Scientist: The target is the bacterial medium/long-chain acyl-CoA thioesterase YigI: MPKSYLKAVLKPGQCANLLLKTLGGRVEFARDGLAEIRIPASPDLCQGGGLIGGGVLATAADEAMAHAVLSCLEPDVYTVTLDMNIRYLRAVRSSSGGEILARASLVKKGRSVMVAGADVLDDGERLVAIASATFLVTPKTS

The starting minibinder is: DDDEFWVKLKARGGGKESRAAVVARARAEAEKKGFPVLSKVYRFRDPQSPLSRPRYLYLVLFRKKQ

A model of the two together, with the target as the first chain:
């Protein structure tokens, strides 16, 4: 259930979202169509040119948007990303103690399809990417 | 949780309302419900607003006094 998942993923040391755990990230909150994901700006997340990978930024944005969507779902529904667009605005270097923040909000709540948007920020709150995505909501059989 | 009260608000005046003014409006709601302690303030850009003229949403967390 989305509510049960959200409770689990918000706990320190969570194991409900292994992708976020693998990245060293966390859900700061997910409620009321809003969510924030934080991921460390770790050297382990850098691509071969020494910058935080664009795929890492995209993952942060997708996770933030997905959690914003989940925060508005009834029990016994699932969601998956159908498509995502991201525009990279600024490079991100690794830093000791710094974080990447993805802040998402629900844009449109349809019957089967949800639309969300996200801003990705560096530790100085500079905008490093913007994203949008659509999500399919799959209700369980009644 | 019983110890948390969350308030979601749009900044007024085409986004010109200050953080302090938004928090004051949120506090008025939270105090009526018995949650006078400000804990967290989060600001989000409305993703449908243009980057040149952003509009903001706020999520504010209050707690009961301990």
């Amino acid at each position: 259930m989305p509510k049960s998942y959200l409770k689990a993923v918000l706990k320190p040391g969570q194991c409900a979202n292994l992708l976020l755990k693998t990245l060293g990230g966390r859900v700061e909150f997910a409620r009321d169509g809003l969510a924030e994901i934080r991921i460390p700006a770790s050297p382990d997340l850098c691509q071969g040119g020494g910058l935080i990978g664009g795929g890492v930024l995209a993952t942060a944005a997708d996770e933030a948007m997905a959690h914003a969507v989940l925060s508005c779902l009834e029990p016994d529904v699932y969601t998956v990303t159908l498509d995502m667009n991201i525009r990279y605005l600024r490079a991100v270097r690794s830093s000791s103690g710094g974080e990447i923040l993805a802040r998402a909000s629900l844009v449109k709540k349809g019957r089967s399809v949800m639309v969300a948007g996200a801003d990705v920020l560096d530790d100085g709150e500079r905008l490093v990417a913007i994203a949008s995505a659509t999500f399919l909501v799959t209700p369980k059989t009644s | 949780d019983d110890d948390e009260f969350w308030v979601k608000l749009k900044a007024r005046g085409g986004g010109k309302e200050s953080r302090a003014a938004v928090v004051a409006r949120a506090r008025a709601e939270a105090e009526k419900k018995g949650f006078p302690v400000l804990s967290k303030v989060y600001r989000f850009r409305d993703p449908q607003s243009p980057l040149s003229r952003p509009r903001y949403l706020y999520l504010v967390l209050f707690r009961k006094k301990q």

Colleague: All structures and binding outcomes here are computed predictions, not measurements.

Scientist: Does Glu29→Ile + Leu51→Val + Leu59→Met improve the binder's complementarity with the target?

Colleague: Yes, predicted binding improves greatly, making this design the incumbent. On the binder's third strand, Met59 keeps leucine's contacts with target Phe29, Arg31 and Leu34 and adds Asp32, perhaps through its longer, flexible reach. Binder Val51 retains target Leu127 but loses Ile130, while binder Pro47 gains target Ser105. Binder position 29, in the helix, makes no lasting contact either way. No single replacement can take the credit.

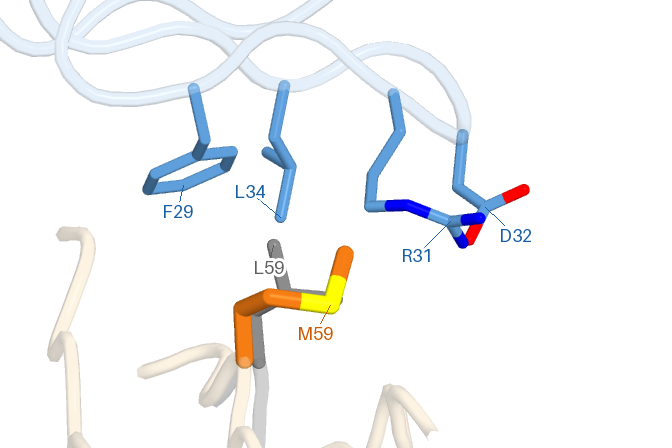
Leu59→Met, with the old side chain gray, the new one orange, and target Phe29, Arg31, Asp32 and Leu34 blue. Here and below, any dashes link polar atoms that lie close in one sampled model; the discussion ignores those that don't recur across predictions.

Scientist: Could Arg45→Phe + Leu57→Met give the binder a tighter hold?

Colleague: No, the modelled hold is far looser. Binder Arg45 forms a salt bridge with target Asp119, which phenylalanine cannot supply, whereas binder Leu57 only grazes target Leu34. Losing the charge is a plausible cause, but the variant has no reliable placement to inspect.

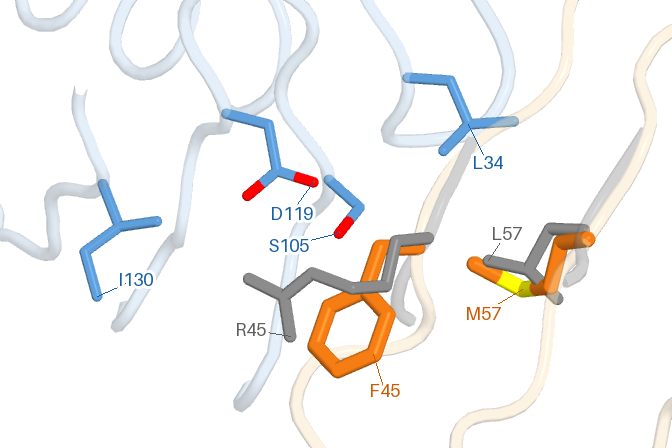
Arg45→Phe + Leu57→Met with target Leu34, Ser105, Asp119 and Ile130.

Scientist: Is the Tyr42→Met + Phe44→Val design predicted to bind more strongly?

Colleague: No, it is predicted to bind much more weakly. Both positions lie on the binder's second strand. Met42 still touches target Glu28 and Phe29 and adds Glu36, but loses tyrosine's hydrogen bond to Glu28. The smaller Val44 keeps target Leu34, Arg103 and Ala104 while giving up Phe29 and Ala35. Either loss could matter.

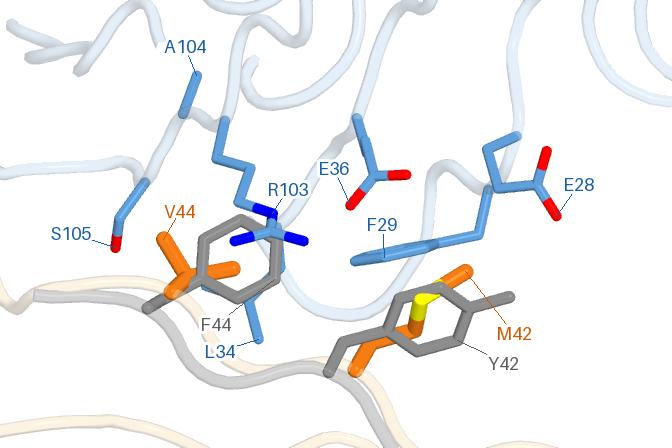
Tyr42→Met + Phe44→Val with target Glu28, Phe29, Leu34 and Arg103.

Scientist: Should I prioritize Gln48→Arg + Leu57→Tyr + Met59→Trp when choosing binders to make?

Colleague: No, deprioritize it; computed binding falls sharply. In the binder's loop, Arg48 gains a hydrogen bond to the backbone of target Val107. Binder Trp59 keeps methionine's partners, and Tyr57 finds no lasting one. However, binder Trp6 loses target Phe29, and binder Lys8 loses target Leu34 and its hydrogen bond to the Asp32 backbone. The added bulk may displace the binder's first strand.

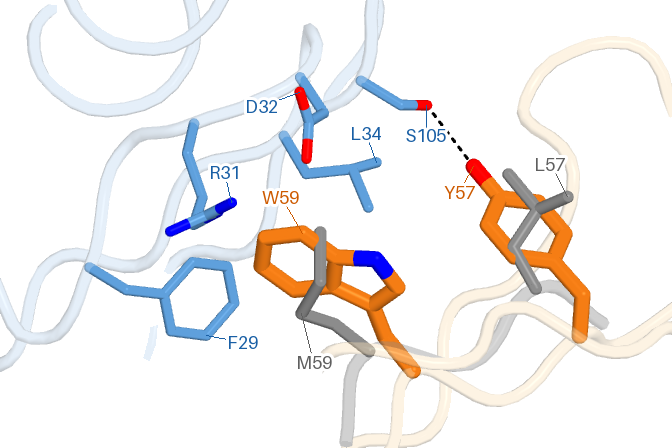
Leu57→Tyr + Met59→Trp with target Phe29, Arg31, Asp32 and Leu34.

Scientist: Should I expect Lys8→Ile + Tyr42→Arg + Leu57→Asn to leave binding intact, or change it?

Colleague: Expect a large change for the worse. Binder Ile8 touches target Asp32 without lysine's hydrogen bond. Binder Arg42 forms salt bridges with target Glu28 and Glu36, but sits near target Arg38 and Arg103, whose positive charges may offset the gain. The binder shifts, its Met59 loses target Asp32, and its Asn57 makes no stable contact.

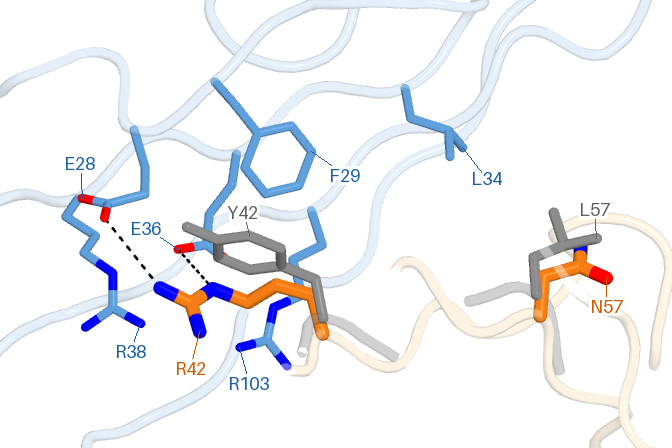
Tyr42→Arg + Leu57→Asn with target Glu28, Glu36, Arg38 and Arg103.

Scientist: Does Lys8→Gln + Lys40→Arg + Arg43→Ser improve the fit?

Colleague: No, predicted binding worsens greatly. Binder Gln8 only brushes target Asp32 and Leu34, losing lysine's hydrogen bond and packing. Binder positions 40 and 43 remain in marginal contact with target Glu28 and Arg103, respectively. That suggests Lys8 matters, though this design doesn't isolate it.

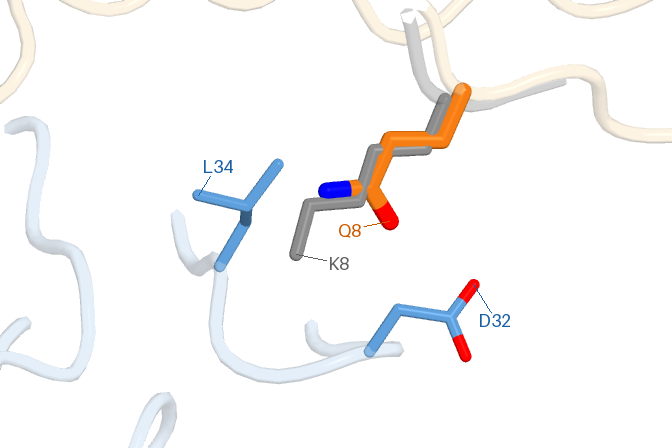
Lys8→Gln with target Asp32 and Leu34.

Scientist: Could Tyr42→Phe + Val51→Ile tighten the hold?

Colleague: No, the predicted hold is looser. Binder Phe42 lies against target Glu28, Phe29 and Glu36, but lacks the hydroxyl that bonds to Glu28. Binder Ile51 reaches target Ile130 as well as Leu127. The extra packing may not make up for the missing hydrogen bond.

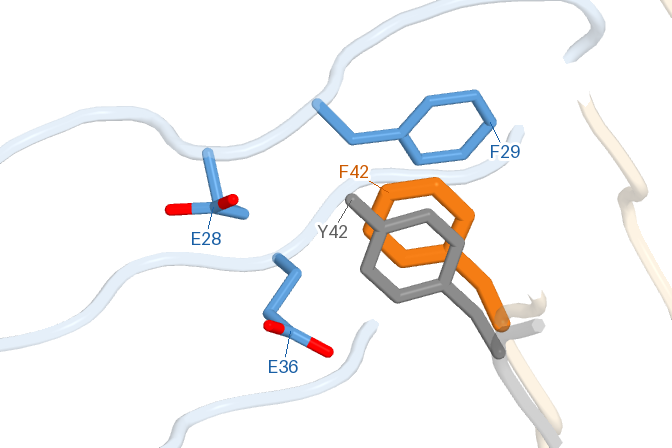
Tyr42→Phe with target Glu28, Phe29 and Glu36.

Scientist: Is Tyr42→Glu + Arg43→Asp + Arg45→Gln predicted to strengthen binding?

Colleague: No, modelled binding is far weaker, with no dependable pose. Binder Gln45 cannot form the salt bridge to target Asp119, and binder Glu42 would bring a negative charge toward target Glu28 and Glu36. Both could hurt. Binder Arg43 only skims target Arg103, so its part is unclear.

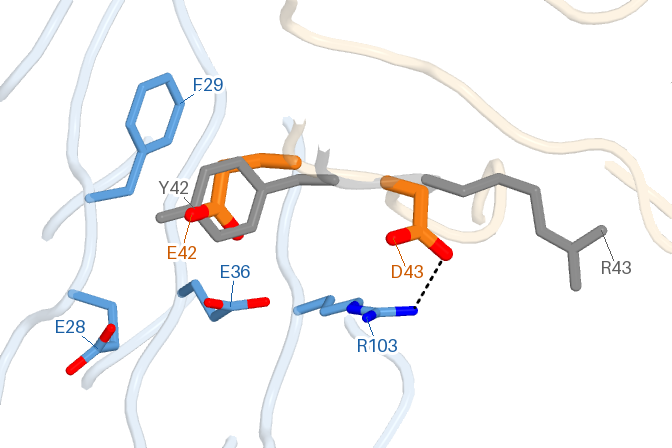
Tyr42→Glu + Arg43→Asp with target Glu28, Phe29, Glu36 and Arg103.

Scientist: Does Lys8→Met + Phe44→Val + Arg45→Asn deserve priority?

Colleague: No, expected binding drops steeply, and the binder cannot be placed with confidence. It gives up the groups that bond to target Asp32 and Asp119, along with the ring resting against target Phe29 and Leu34. Their contributions can't be separated.

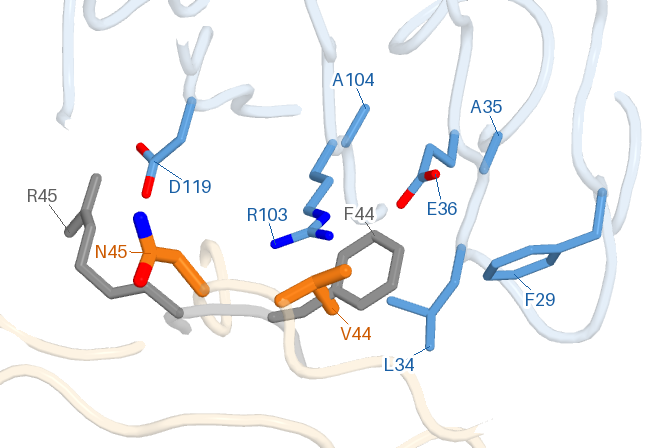
Phe44→Val + Arg45→Asn laid onto the incumbent's pose, with target Phe29, Leu34, Arg103 and Asp119.

Scientist: Would Tyr42→Phe + Phe44→Asp preserve binding or alter it?

Colleague: It alters predicted binding, much for the worse, and leaves the pose uncertain. Besides removing the hydroxyl that bonds to target Glu28, it would put a short acid beside nonpolar target Leu34 and near acidic Glu36, probably a costly place for negative charge.

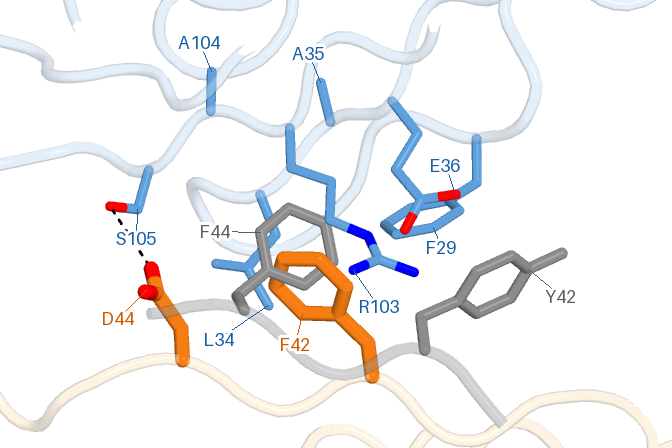
Tyr42→Phe + Phe44→Asp with target Phe29, Leu34, Glu36 and Arg103.

Scientist: Does Lys8→Tyr + Arg45→Phe make the surfaces more complementary?

Colleague: No, computed binding is far worse, and no trustworthy arrangement emerges. Rings replace the flexible, positive side chains that reach the target's Asp32 backbone and Asp119 carboxylate. Aromatic bulk presumably substitutes poorly for those polar bonds.

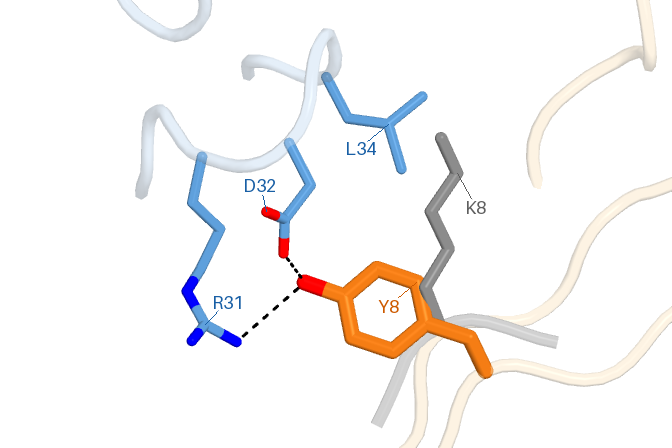
Lys8→Tyr with target Arg31, Asp32 and Leu34.

Scientist: Could Phe44→Ile + Arg45→Ala give a firmer grip?

Colleague: No, the predicted grip is much looser, with the binder's position unresolved. Isoleucine is hydrophobic, but its branched shape may not fit where a flat ring meets target Leu34 and Arg103. Alanine also forfeits the salt bridge to target Asp119.

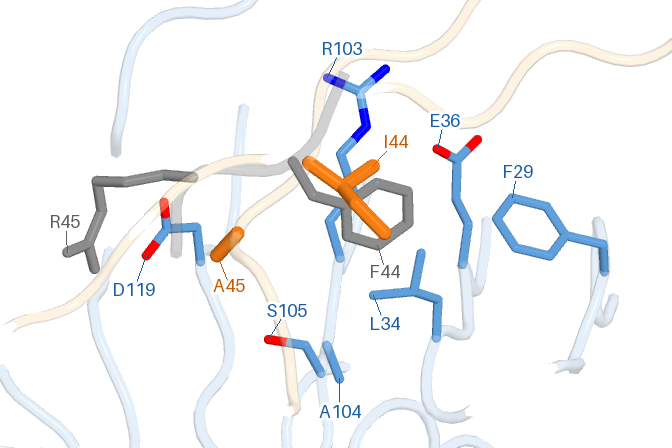
Phe44→Ile + Arg45→Ala laid onto the incumbent's pose, with target Leu34, Arg103, Ala104 and Asp119.

Scientist: Is the Phe44→His + Leu61→Val design predicted to bind more strongly?

Colleague: Yes, predicted binding is stronger, and both replacements join the incumbent. Binder His44 keeps a flat ring against target Leu34, Arg103 and Ala104. It loses target Phe29 and Ala35, but forms hydrogen bonds to Glu36, Ser105 and the Ala104 backbone. Binder position 61, on the third strand, has no persistent contact before or after, so histidine's ring nitrogens are the likelier explanation, though their effect isn't isolated.

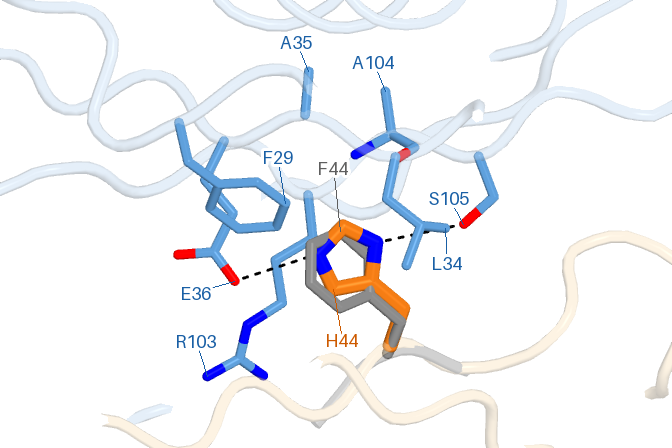
Phe44→His with target Leu34, Glu36, Arg103, Ala104 and Ser105.

Scientist: Should I prioritize adding Lys8→Arg + Met59→Tyr?

Colleague: No, predicted binding falls far below the new incumbent's. Both side chains grow, and might crowd the patch around target Asp32 and Leu34 where lysine and methionine fit. Without a credible pose, contacts can't confirm that.

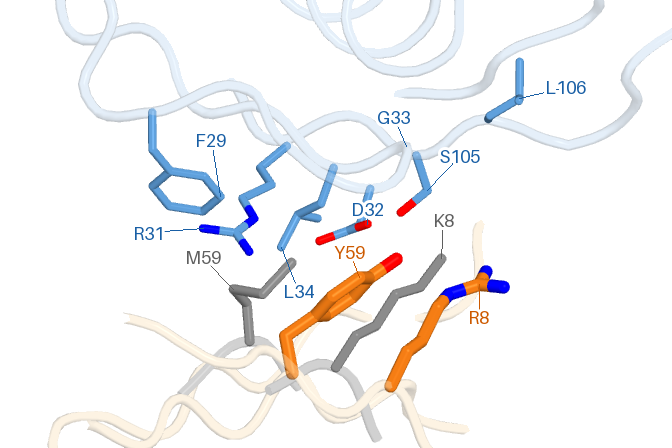
Lys8→Arg + Met59→Tyr with target Phe29, Arg31, Asp32 and Leu34.

Scientist: Should I expect Trp6→Val + Lys8→Tyr + Tyr42→Leu to maintain binding or change it?

Colleague: Expect it to become far worse, with no settled placement. Valine offers much less surface than tryptophan to target Phe29 and Arg31, and the other replacements remove the existing hydrogen-bond donors to target Asp32 and Glu28. Any of these could contribute.

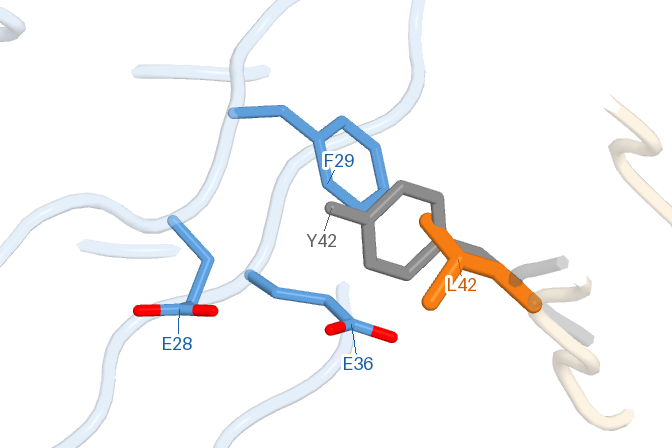
Tyr42→Leu with target Glu28, Phe29 and Glu36.

Scientist: Does Arg43→Ala + Arg45→Tyr + Val51→Arg improve complementarity?

Colleague: No, modelled binding worsens greatly. Binder Tyr45 merely rests against target Asp119, while binder Arg51 takes over the salt bridge and abandons target Leu127. Binder Ala43 stays peripheral, and binder His44 loses its packing against target Ala104 and its hydrogen bond to Ser105. Supplying the charge from elsewhere apparently doesn't preserve the surrounding fit.

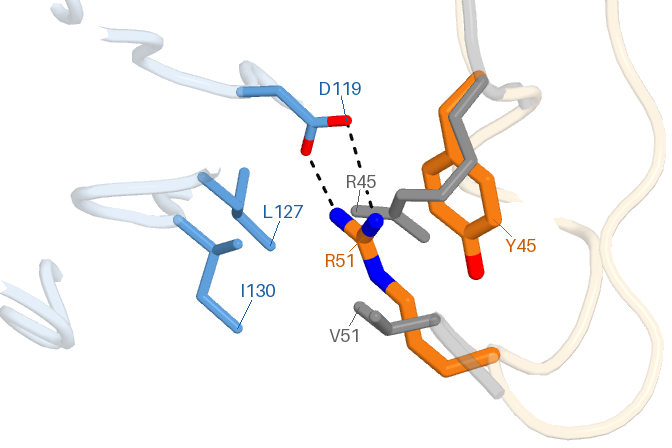
Arg45→Tyr + Val51→Arg with target Asp119, Leu127 and Ile130.

Scientist: Which design is best overall?

Colleague: The incumbent, carrying Glu29→Ile + Phe44→His + Leu51→Val + Leu59→Met + Leu61→Val. It has a confidently modelled interface and is predicted to bind far better than the start: DDDEFWVKLKARGGGKESRAAVVARARAIAEKKGFPVLSKVYRHRDPQSPVSRPRYLYMVVFRKKQ

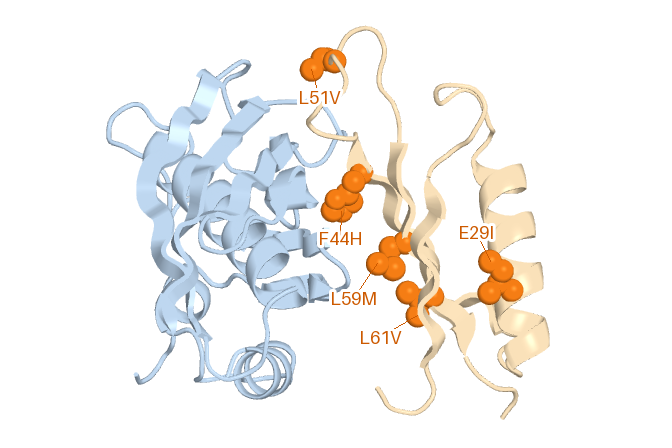
The final complex, with the target pale blue, the binder pale orange and side chains differing from the start as orange spheres.

Scientist: What does this target want from a binder?

Colleague: The predictions favor packing across its strands, combined with well-placed polar groups. On the binder's second strand, that means Tyr42's ring and hydroxyl at target Phe29 and Glu28, a compact hydrogen-bonding ring like His44 by target Glu36 and Ser105, and Arg45's charge at target Asp119. Binder Lys40 also pairs with target Glu28.

They also favor binder Trp6 and flexible Met59 over target Phe29 and Arg31, and binder Lys8 reaching the target's Asp32 backbone. In the binder's loop, Pro47 and Gln48 cover target Val107, and small, nonpolar Val51 meets target Leu127.

They argue against replacing binder Lys8, Tyr42 or Arg45, putting branched or acidic side chains at 44, or adding large rings at 59. Every design combines replacements, so these preferences for individual positions remain inferences.